# Shaping an antibody interface against a DUF551 protein

The target is a DUF551 domain-containing protein from Enterobacterales: MKWISVGDSLPETRSQFQMVIVASNKGIGVANYNKVNGFERVVLNGGTQYSRLEISHWMYLPEDPVS

The starting binder is an antibody Fv: VH: EVQLVESGGGLVQPGGSLRLSCAASGYTSSHYFIHWVRQAPGKGLEWVGMILRVIGHTRFNPNFKDRFTISADTSKNTAYLQMNSLRAEDTAVYYCATLHNPVTNSWYWGQGTLVTVSS VL: DIQMTQSPSSLSASVGDRVTITCKSSQSIYNDDIDKNYLAWYQQKPGKAPKLLIYWASNLYSGVPSRFSGSGSGTDFTLTISSLQPEDFATYYCQQTLELPFTFGQGTKVEIK

Structure prediction before any mutation:
Amino acid sequence: MKWISVGDSLPETRSQFQMVIVASNKGIGVANYNKVNGFERVVLNGGTQYSRLEISHWMYLPEDPVS
Amino acid sequence: EVQLVESGGGLVQPGGSLRLSCAASGYTSSHYFIHWVRQAPGKGLEWVGMILRVIGHTRFNPNFKDRFTISADTSKNTAYLQMNSLRAEDTAVYYCATLHNPVTNSWYWGQGTLVTVSS
Amino acid sequence: DIQMTQSPSSLSASVGDRVTITCKSSQSIYNDDIDKNYLAWYQQKPGKAPKLLIYWASNLYSGVPSRFSGSGSGTDFTLTISSLQPEDFATYYCQQTLELPFTFGQGTKVEIK
């Protein structure tokens, strides 16, 4: 698993939203990615929600280990 | 729907170590964070730390001076609190919790496991 | 770190009383970007984990009786029980989640008079 810079690429969306892991100057957490609005519903540090936050890096969530 | 069960508590001597487990069931992919919170007998709540379990990223209350670590085993849906160099003041019920709903910032809590540090 | 100070530490009250508990943070926990205060109120009964009552300082959590209300902004917050019921005798905690470490008030024990 490697961090992807937002300057290199953005998440690919197969539906309206894509859940991703994000890094920012405020911490690390999860967010939705939307092609129109960008990163939204950002939750850092297990509970701190932001509506507008600059994200520097992201990664896809790991696939479910079910097989 | 999510259920959290702590285990591994018990009696330990000062200077000793103990590993607590937080086993989860009913998980959805939205339950990314596990928190540890402790409560000394008759006292208030103290946040210990947390893990973003899919990548193992941890943050801690600085009061623990690197004595505690948090890890997760996603294949077992289990998080761990490793406690080292235990002191009498570490005697507490230890809870794990997960972020239930980021909109309300609500947590599901386990039942707790008692750690007693005593000679 | 953000310190959370509750008062009183304990109180005695009768069924039907109006109860007010205050919580003060050492710095503002308001975020004007989302127009929210990162403040929750919890109820805890002996031997049980805390139960959420109020989120975002003033929003009543689902299933919580309407006699509970929260108010305040910035650094000063209040939990009010408008008419105390027998099941409300418990310890109450405020919590901030603006920044790590997340911190709780020291608790307020509400006892039967």

Every structure and binding effect described here is computed, and none is measured. Numbering is sequential along each chain. Antibody residues are marked VH or VL, and unmarked residues belong to the target.

The site has two parts. A largely hydrophobic surface, including Met19, Ile21, Ile28, Gly29, Val30 and Leu61, meets CDR-H1 and CDR-H2. Beside it, the stretch from Val43 to Arg52 turns through Asn45, Gly46 and Gly47, presenting backbone groups and polar side chains to both antibody chains. Each candidate is built from, and compared with, the best design so far, called the baseline.

## 1. VH F33H and VH H57G

With VH F33H and VH H57G, predicted binding is weaker. In the baseline, VH Phe33 lies against Gly29, Val30 and Gly46, and VH His57 rests on Ile28. A more polar ring and a deleted side chain may both cost hydrophobic contact, but the candidate cannot be placed reliably, so its contacts are unknown.

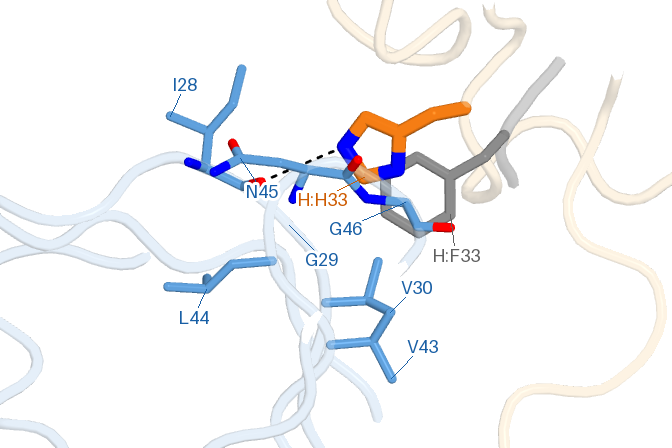
VH F33H near target Gly29, Val30 and Gly46, with the old side chain gray, the new one orange and target residues blue. The close-ups each come from a single predicted structure, whose polar contacts are dashed; the discussion ignores those that don't recur across predictions.

## 2. VH F33Y and VL F102L

Pairing VH F33Y with VL F102L is predicted to weaken binding. The first adds a hydroxyl to the ring beside Val30, and the second removes the CDR-L3 ring that covers Gly47. The modelled complex is too uncertain to show new contacts, and either replacement could be responsible.

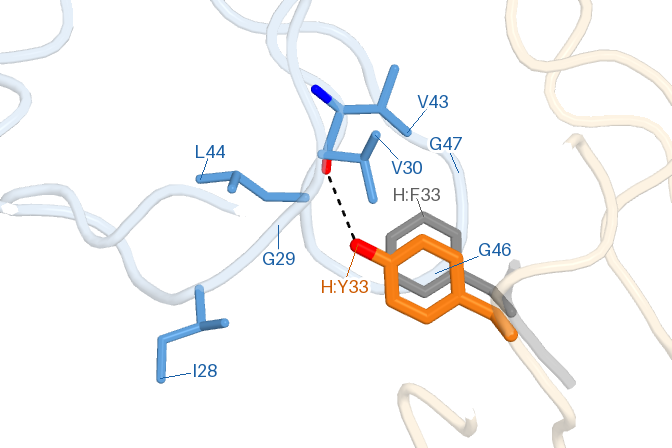
VH F33Y near target Gly29, Val30 and Gly46.

## 3. VL T97V and VL F102W

VL T97V and VL F102W leave predicted binding about the same, and neither is kept. VL residue 97 hydrogen-bonds to Thr48 through its backbone, so valine can preserve that bond. The larger VL Trp102 reaches Gly46 as well as Gly47, while VH Leu52 loses contact with Gly29.

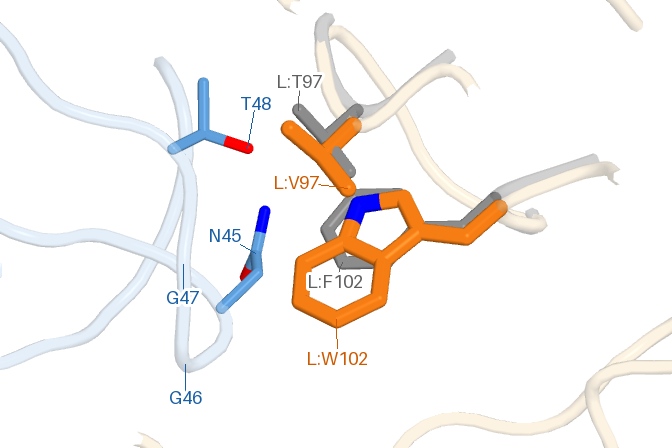
VL F102W and VL T97V beside target Gly46, Gly47 and Thr48.

## 4. VL I34Y and VL F102Y

With VL I34Y and VL F102Y, predicted binding is stronger, and both enter the baseline. Where VL Ile34 touches only Ser51, tyrosine also lies against Gln49 and hydrogen-bonds to it.

VL Tyr102 keeps the ring contact with Gly47 and adds hydrogen bonds to the backbone of Leu44, Asn45, Gly47 and Thr48, and to the Thr48 side chain. A hydroxyl can both donate and accept, which plausibly suits a turn whose glycines leave the backbone exposed. Elsewhere, VH Phe33 gains contact with Asn45, and VH Ile55 with Met59. This candidate alone cannot divide the credit between the tyrosines.

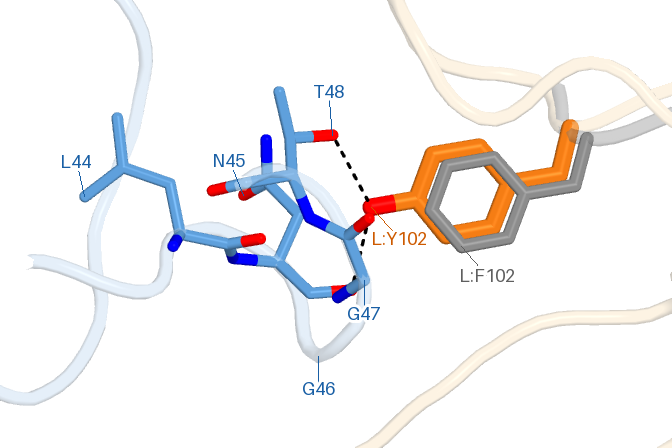
VL F102Y at the target turn from Leu44 to Thr48.

## 5. VH S29F

VH S29F is predicted to weaken binding. The CDR-H1 serine has no consistent target contact, whereas phenylalanine reaches Met19, Val30 and Val43. An aromatic ring looks well matched to these hydrophobic residues, so the contacts do not explain the loss.

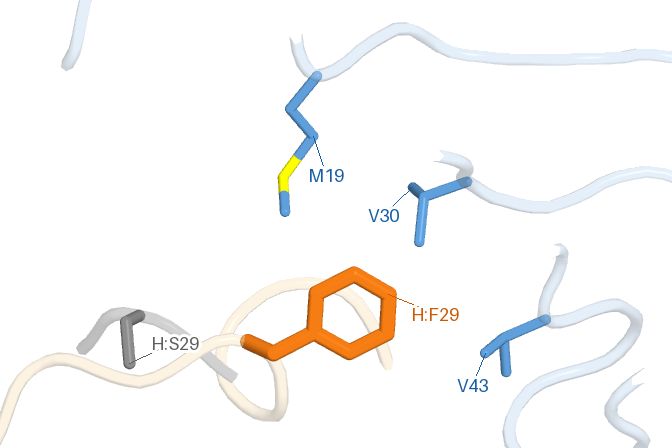
VH S29F with target Met19, Val30 and Val43.

## 6. VH P102Y

After VH P102Y, predicted binding is essentially unchanged, so the proline stays. Tyrosine at this CDR-H3 position keeps the contact with Val43 and bonds through its backbone to Gln49. VL Asp33 gains a bond to the Ser51 backbone, but VH Phe33 loses Val43. The gains and the loss may offset each other.

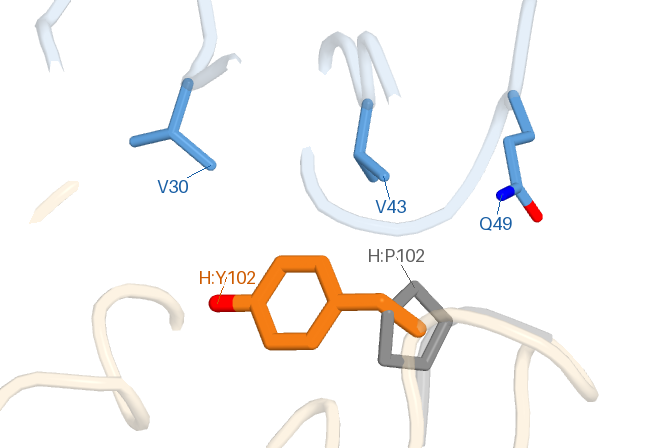
VH P102Y with target Val30, Val43 and Gln49.

## 7. VL D33Y and VL Y38T

Together, VL D33Y and VL Y38T give weaker predicted binding. VL residue 33 trades its backbone bond to Ser51 for contact with Gln49. VL Tyr38 covers Thr48 and bonds to the Gln49 backbone, but the shorter threonine only grazes Thr48.

CDR-L1 appears to rearrange: VL Asn31 and VL Asp32 gain contacts, while VL Tyr34 gives up its packing against Gln49 and Ser51 and bonds to the Val42 backbone. VL Tyr102 also loses its bond to the Thr48 backbone.

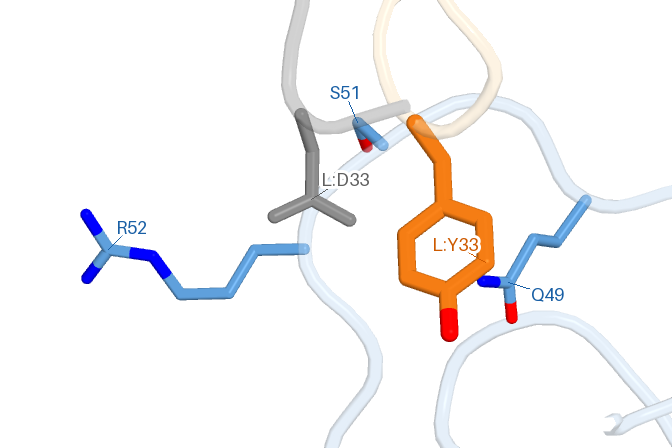
VL D33Y near target Gln49, Ser51 and Arg52.

## 8. VH L52Y and VH N105Y

The candidate carrying VH L52Y and VH N105Y has far weaker predicted binding. In the baseline, VH Leu52 sits against Gly29, and VH Asn105 just reaches Gly46 and Gly47. Bulky rings may not fit so close to the target backbone, but without a dependable structure this remains a guess, and neither replacement can be singled out.

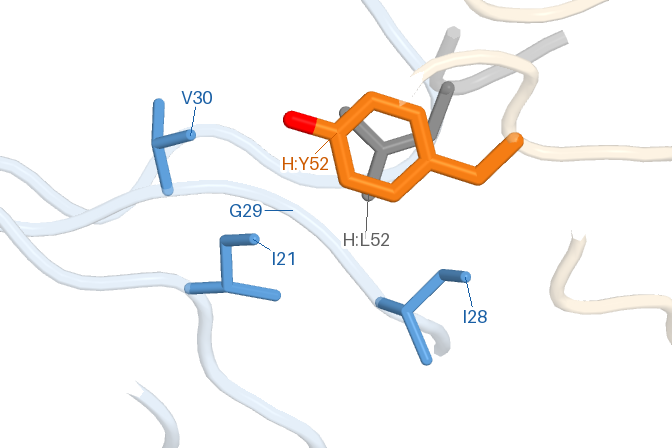
VH L52Y near target Ile21, Ile28, Gly29 and Val30.

## 9. VL Y102N

VL Y102N makes predicted binding weaker. Tyrosine's hydrogen bonds to the turn and its cover over Gly47 disappear, and asparagine finds no lasting contact. A regained bond from the VL Leu98 backbone to Thr48 does not compensate. Asparagine can form hydrogen bonds, but it is probably too short to deliver them here.

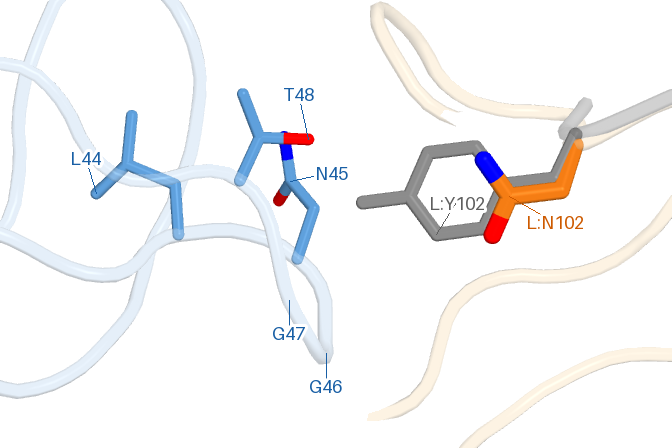
VL Y102N beside target Leu44 through Thr48.

## 10. VL D33Y

On its own, VL D33Y is predicted to weaken binding. As in candidate 7, the backbone bond to Ser51 gives way to contact with Gln49. VL Tyr102 also loses its bonds to the Gly47 and Thr48 backbone, which suggests that a bulky replacement in CDR-L1 can unsettle contacts made by CDR-L3.

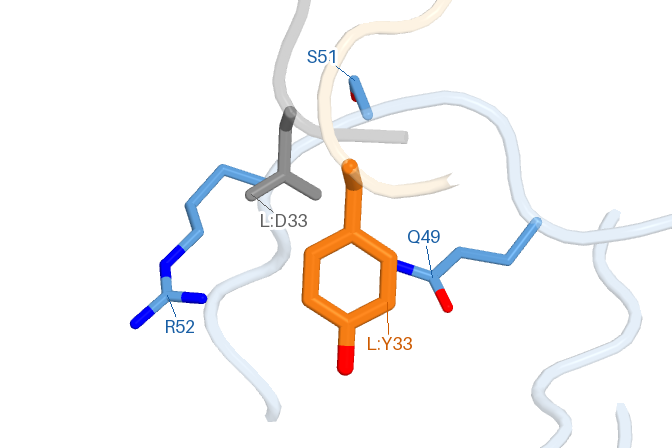
VL D33Y with target Gln49, Ser51 and Arg52.

## 11. VL Y102S

With VL Y102S, predicted binding is far weaker. Serine has a hydroxyl but keeps none of tyrosine's contacts with the turn. VH His35 also loses its hold on Gly46, and VH Phe33 loses Val30, although VL Asp33 and VL Leu98 gain contacts. The hydroxyl seems useful only when a long side chain carries it to the target.

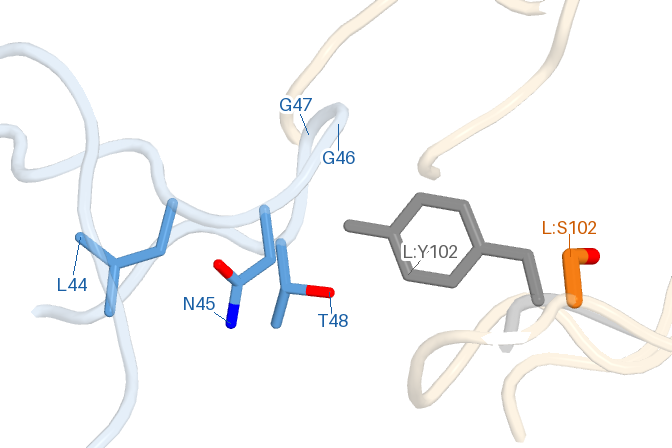
VL Y102S beside target Leu44 through Thr48.

## 12. VL Y102I

VL Y102I is predicted to weaken binding greatly. No reliable complex emerges, so the explanation rests on chemistry: isoleucine has neither a flat ring to lay over Gly47 nor a polar group for the surrounding backbone. Taken with asparagine and serine, it suggests that this position benefits from ring and hydroxyl together.

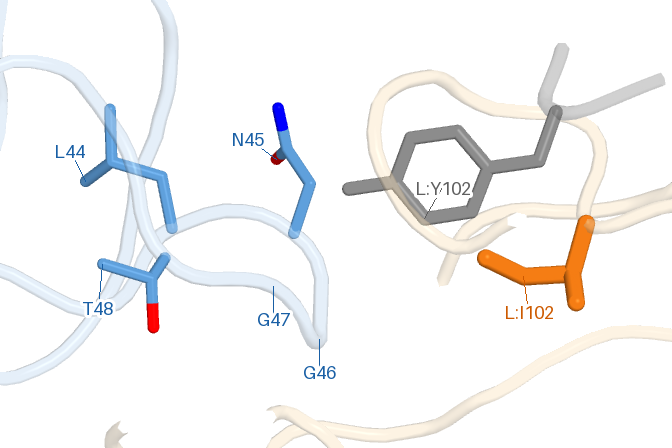
VL Y102I beside target Leu44 through Thr48.

## 13. VH Y32P and VL T97D

For VH Y32P with VL T97D, predicted binding is weaker. VH Tyr32 lies against Val30 and Leu61, whereas proline only brushes Val30. VL Asp97 keeps the backbone bond to Thr48 but lacks threonine's bond to the Gly47 backbone. VH Phe33 also loses Val43, and new hydrogen bonds to Asp64 and Ser51 elsewhere apparently fall short of compensating. Either replacement could carry the cost.

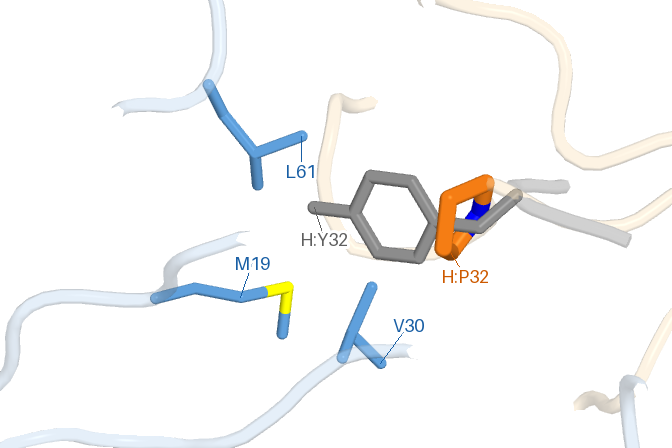
VH Y32P near target Met19, Val30 and Leu61.

## 14. VL Y34V

VL Y34V leads to weaker predicted binding. Valine loses tyrosine's hydrogen bond and packing with Gln49 and hardly reaches Ser51. VL Tyr102 again loses its bonds to the Gly47 and Thr48 backbone. This single replacement suggests that VL Tyr34 contributes in its own right, perhaps partly by steadying the neighbouring turn.

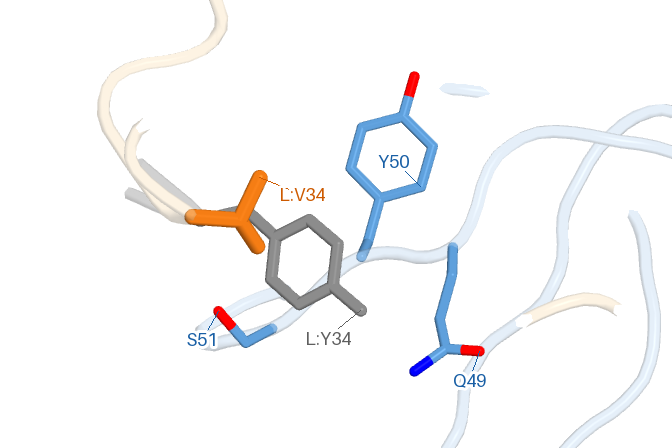
VL Y34V with target Gln49, Tyr50 and Ser51.

## 15. VH Y32E and VL T97S

Combining VH Y32E and VL T97S is predicted to weaken binding. Glutamate keeps contact with Leu61 but loses Val30, and it brings a charge to a hydrophobic surface. VL Ser97, despite its hydroxyl, loses the bond to the Gly47 backbone. VH Phe33 loses Val43 and Asn45, while VH Ser29 picks up Leu61 and VH Val54 picks up Met1. As in candidate 13, the two positions cannot be judged separately.

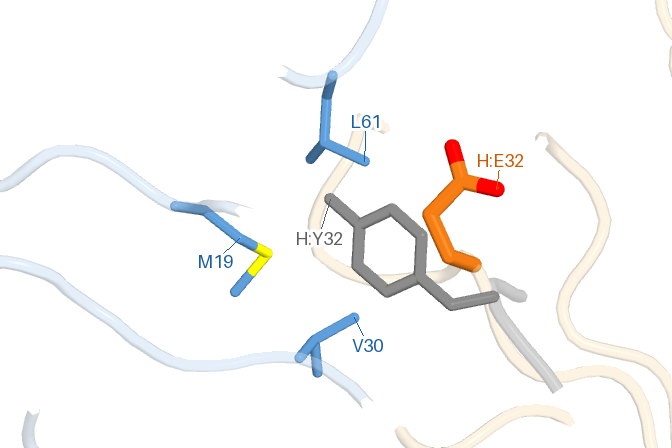
VH Y32E near target Met19, Val30 and Leu61.

## 16. VH H31I

VH H31I is predicted to strengthen binding and joins the baseline. Neither histidine nor isoleucine at this CDR-H1 position makes sustained contact with the target. The gains appear on the other chain, where VL Asp33 meets Tyr50 and bonds to the Ser51 backbone, and VL Trp56 meets Gln49. An indirect effect on how the Fv sits is possible, but the contacts reveal no mechanism.

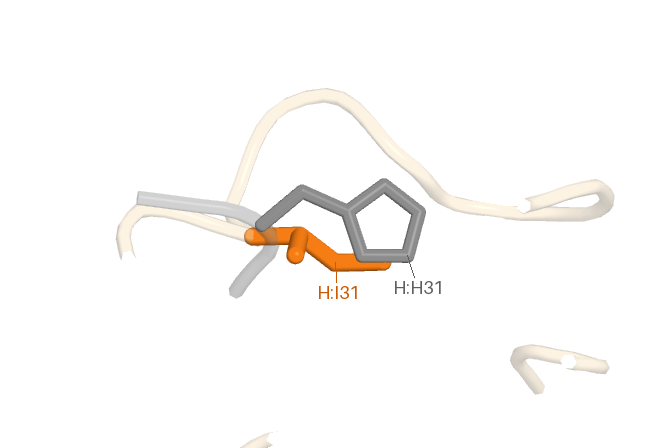
VH H31I, with no target residue close enough to be drawn.

## 17. VH S29F

On the updated baseline, VH S29F makes predicted binding far weaker. Serine only skims Asp64, while phenylalanine settles against Met19 and Val30, and VH Tyr32 loses Val30. The rings may compete for that surface, but candidate 5 is also predicted weaker without this displacement. A cost to the shape of CDR-H1 is one inference that fits both results.

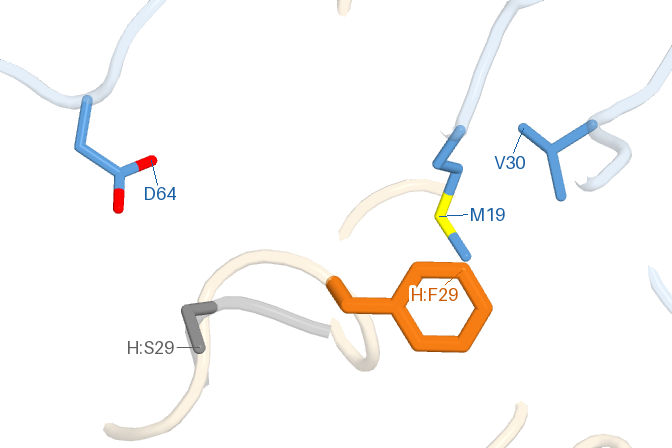
VH S29F with target Met19, Val30 and Asp64.

## 18. VL Y38Q

With VL Y38Q, predicted binding is stronger, and the replacement is kept. Tyrosine lies against Thr48 and Gln49 and bonds to the Gln49 backbone. Glutamine instead bonds to the Gly47 backbone and the Gln49 side chain. Its slender, flexible amide may suit this polar stretch, with a reach that the threonine in candidate 7 lacks.

VH Asn105 and VL Asn31 gain bonds to the backbone of Gly47 and Gln49, respectively, and VH Ile55 reaches Trp3. In exchange, VL Tyr34 loses Ser51 and VL Leu98 loses its bond to Thr48.

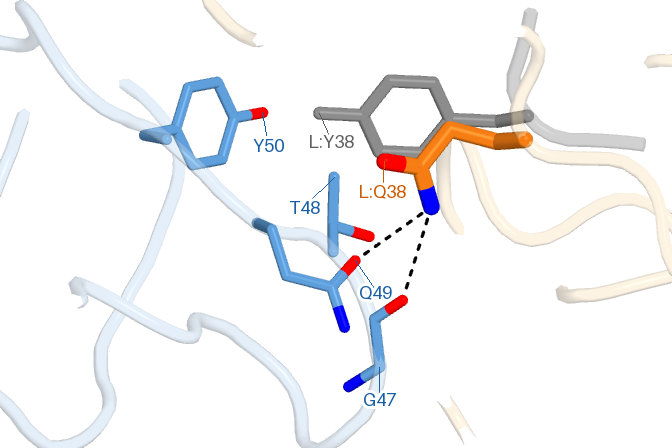
VL Y38Q beside target Gly47, Thr48 and Gln49.

## The final design and what the target favors

Candidate 18 is the best overall. It carries VH H31I, VL I34Y, VL Y38Q and VL F102Y, its interface is modelled with confidence, and its predicted binding is far stronger than that of the starting design.

Final sequence: VH: EVQLVESGGGLVQPGGSLRLSCAASGYTSSIYFIHWVRQAPGKGLEWVGMILRVIGHTRFNPNFKDRFTISADTSKNTAYLQMNSLRAEDTAVYYCATLHNPVTNSWYWGQGTLVTVSS VL: DIQMTQSPSSLSASVGDRVTITCKSSQSIYNDDYDKNQLAWYQQKPGKAPKLLIYWASNLYSGVPSRFSGSGSGTDFTLTISSLQPEDFATYYCQQTLELPYTFGQGTKVEIK

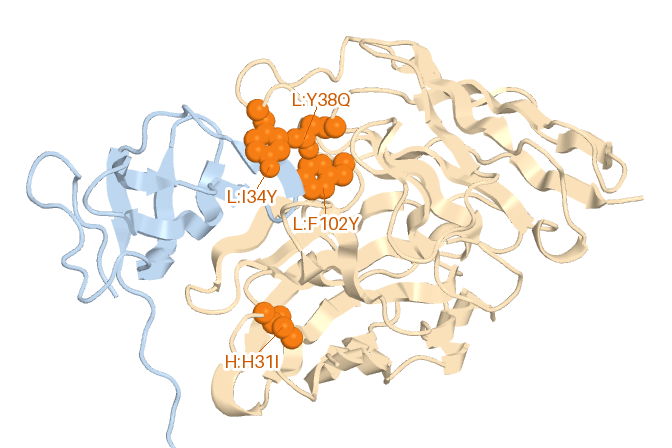
The final complex, with the target pale blue, the binder pale orange and side chains that differ from the start as orange spheres.

At the glycine turn, the predictions favor hydrogen-bonding groups that reach the target backbone. Tyrosine at VL 102 is the clearest case, supported by glutamine at VL 38, with VH His35, VH Asn105 and VL Thr97 also bonding there. Along Gln49 to Leu53, they favor tyrosine at VL 34 and aspartate at VL 33, while VL Asp35 forms a modelled salt bridge with Arg52.

On the hydrophobic surface, the predictions favor keeping the aromatic VH Tyr32 and VH Phe33 and the aliphatic VH Leu52, although these are varied only in paired replacements. VH Val54 and VH Ile55 extend that contact, and isoleucine is preferred to histidine at VH 31 for reasons that remain unclear.

The changes to avoid are short or aliphatic side chains at VL 102, valine at VL 34, tyrosine at VL 33 and phenylalanine at VH 29. Extra aromatic contact alone does not reliably strengthen predicted binding. The predictions favor preserving the existing hydrophobic fit while placing polar groups within reach of the turn.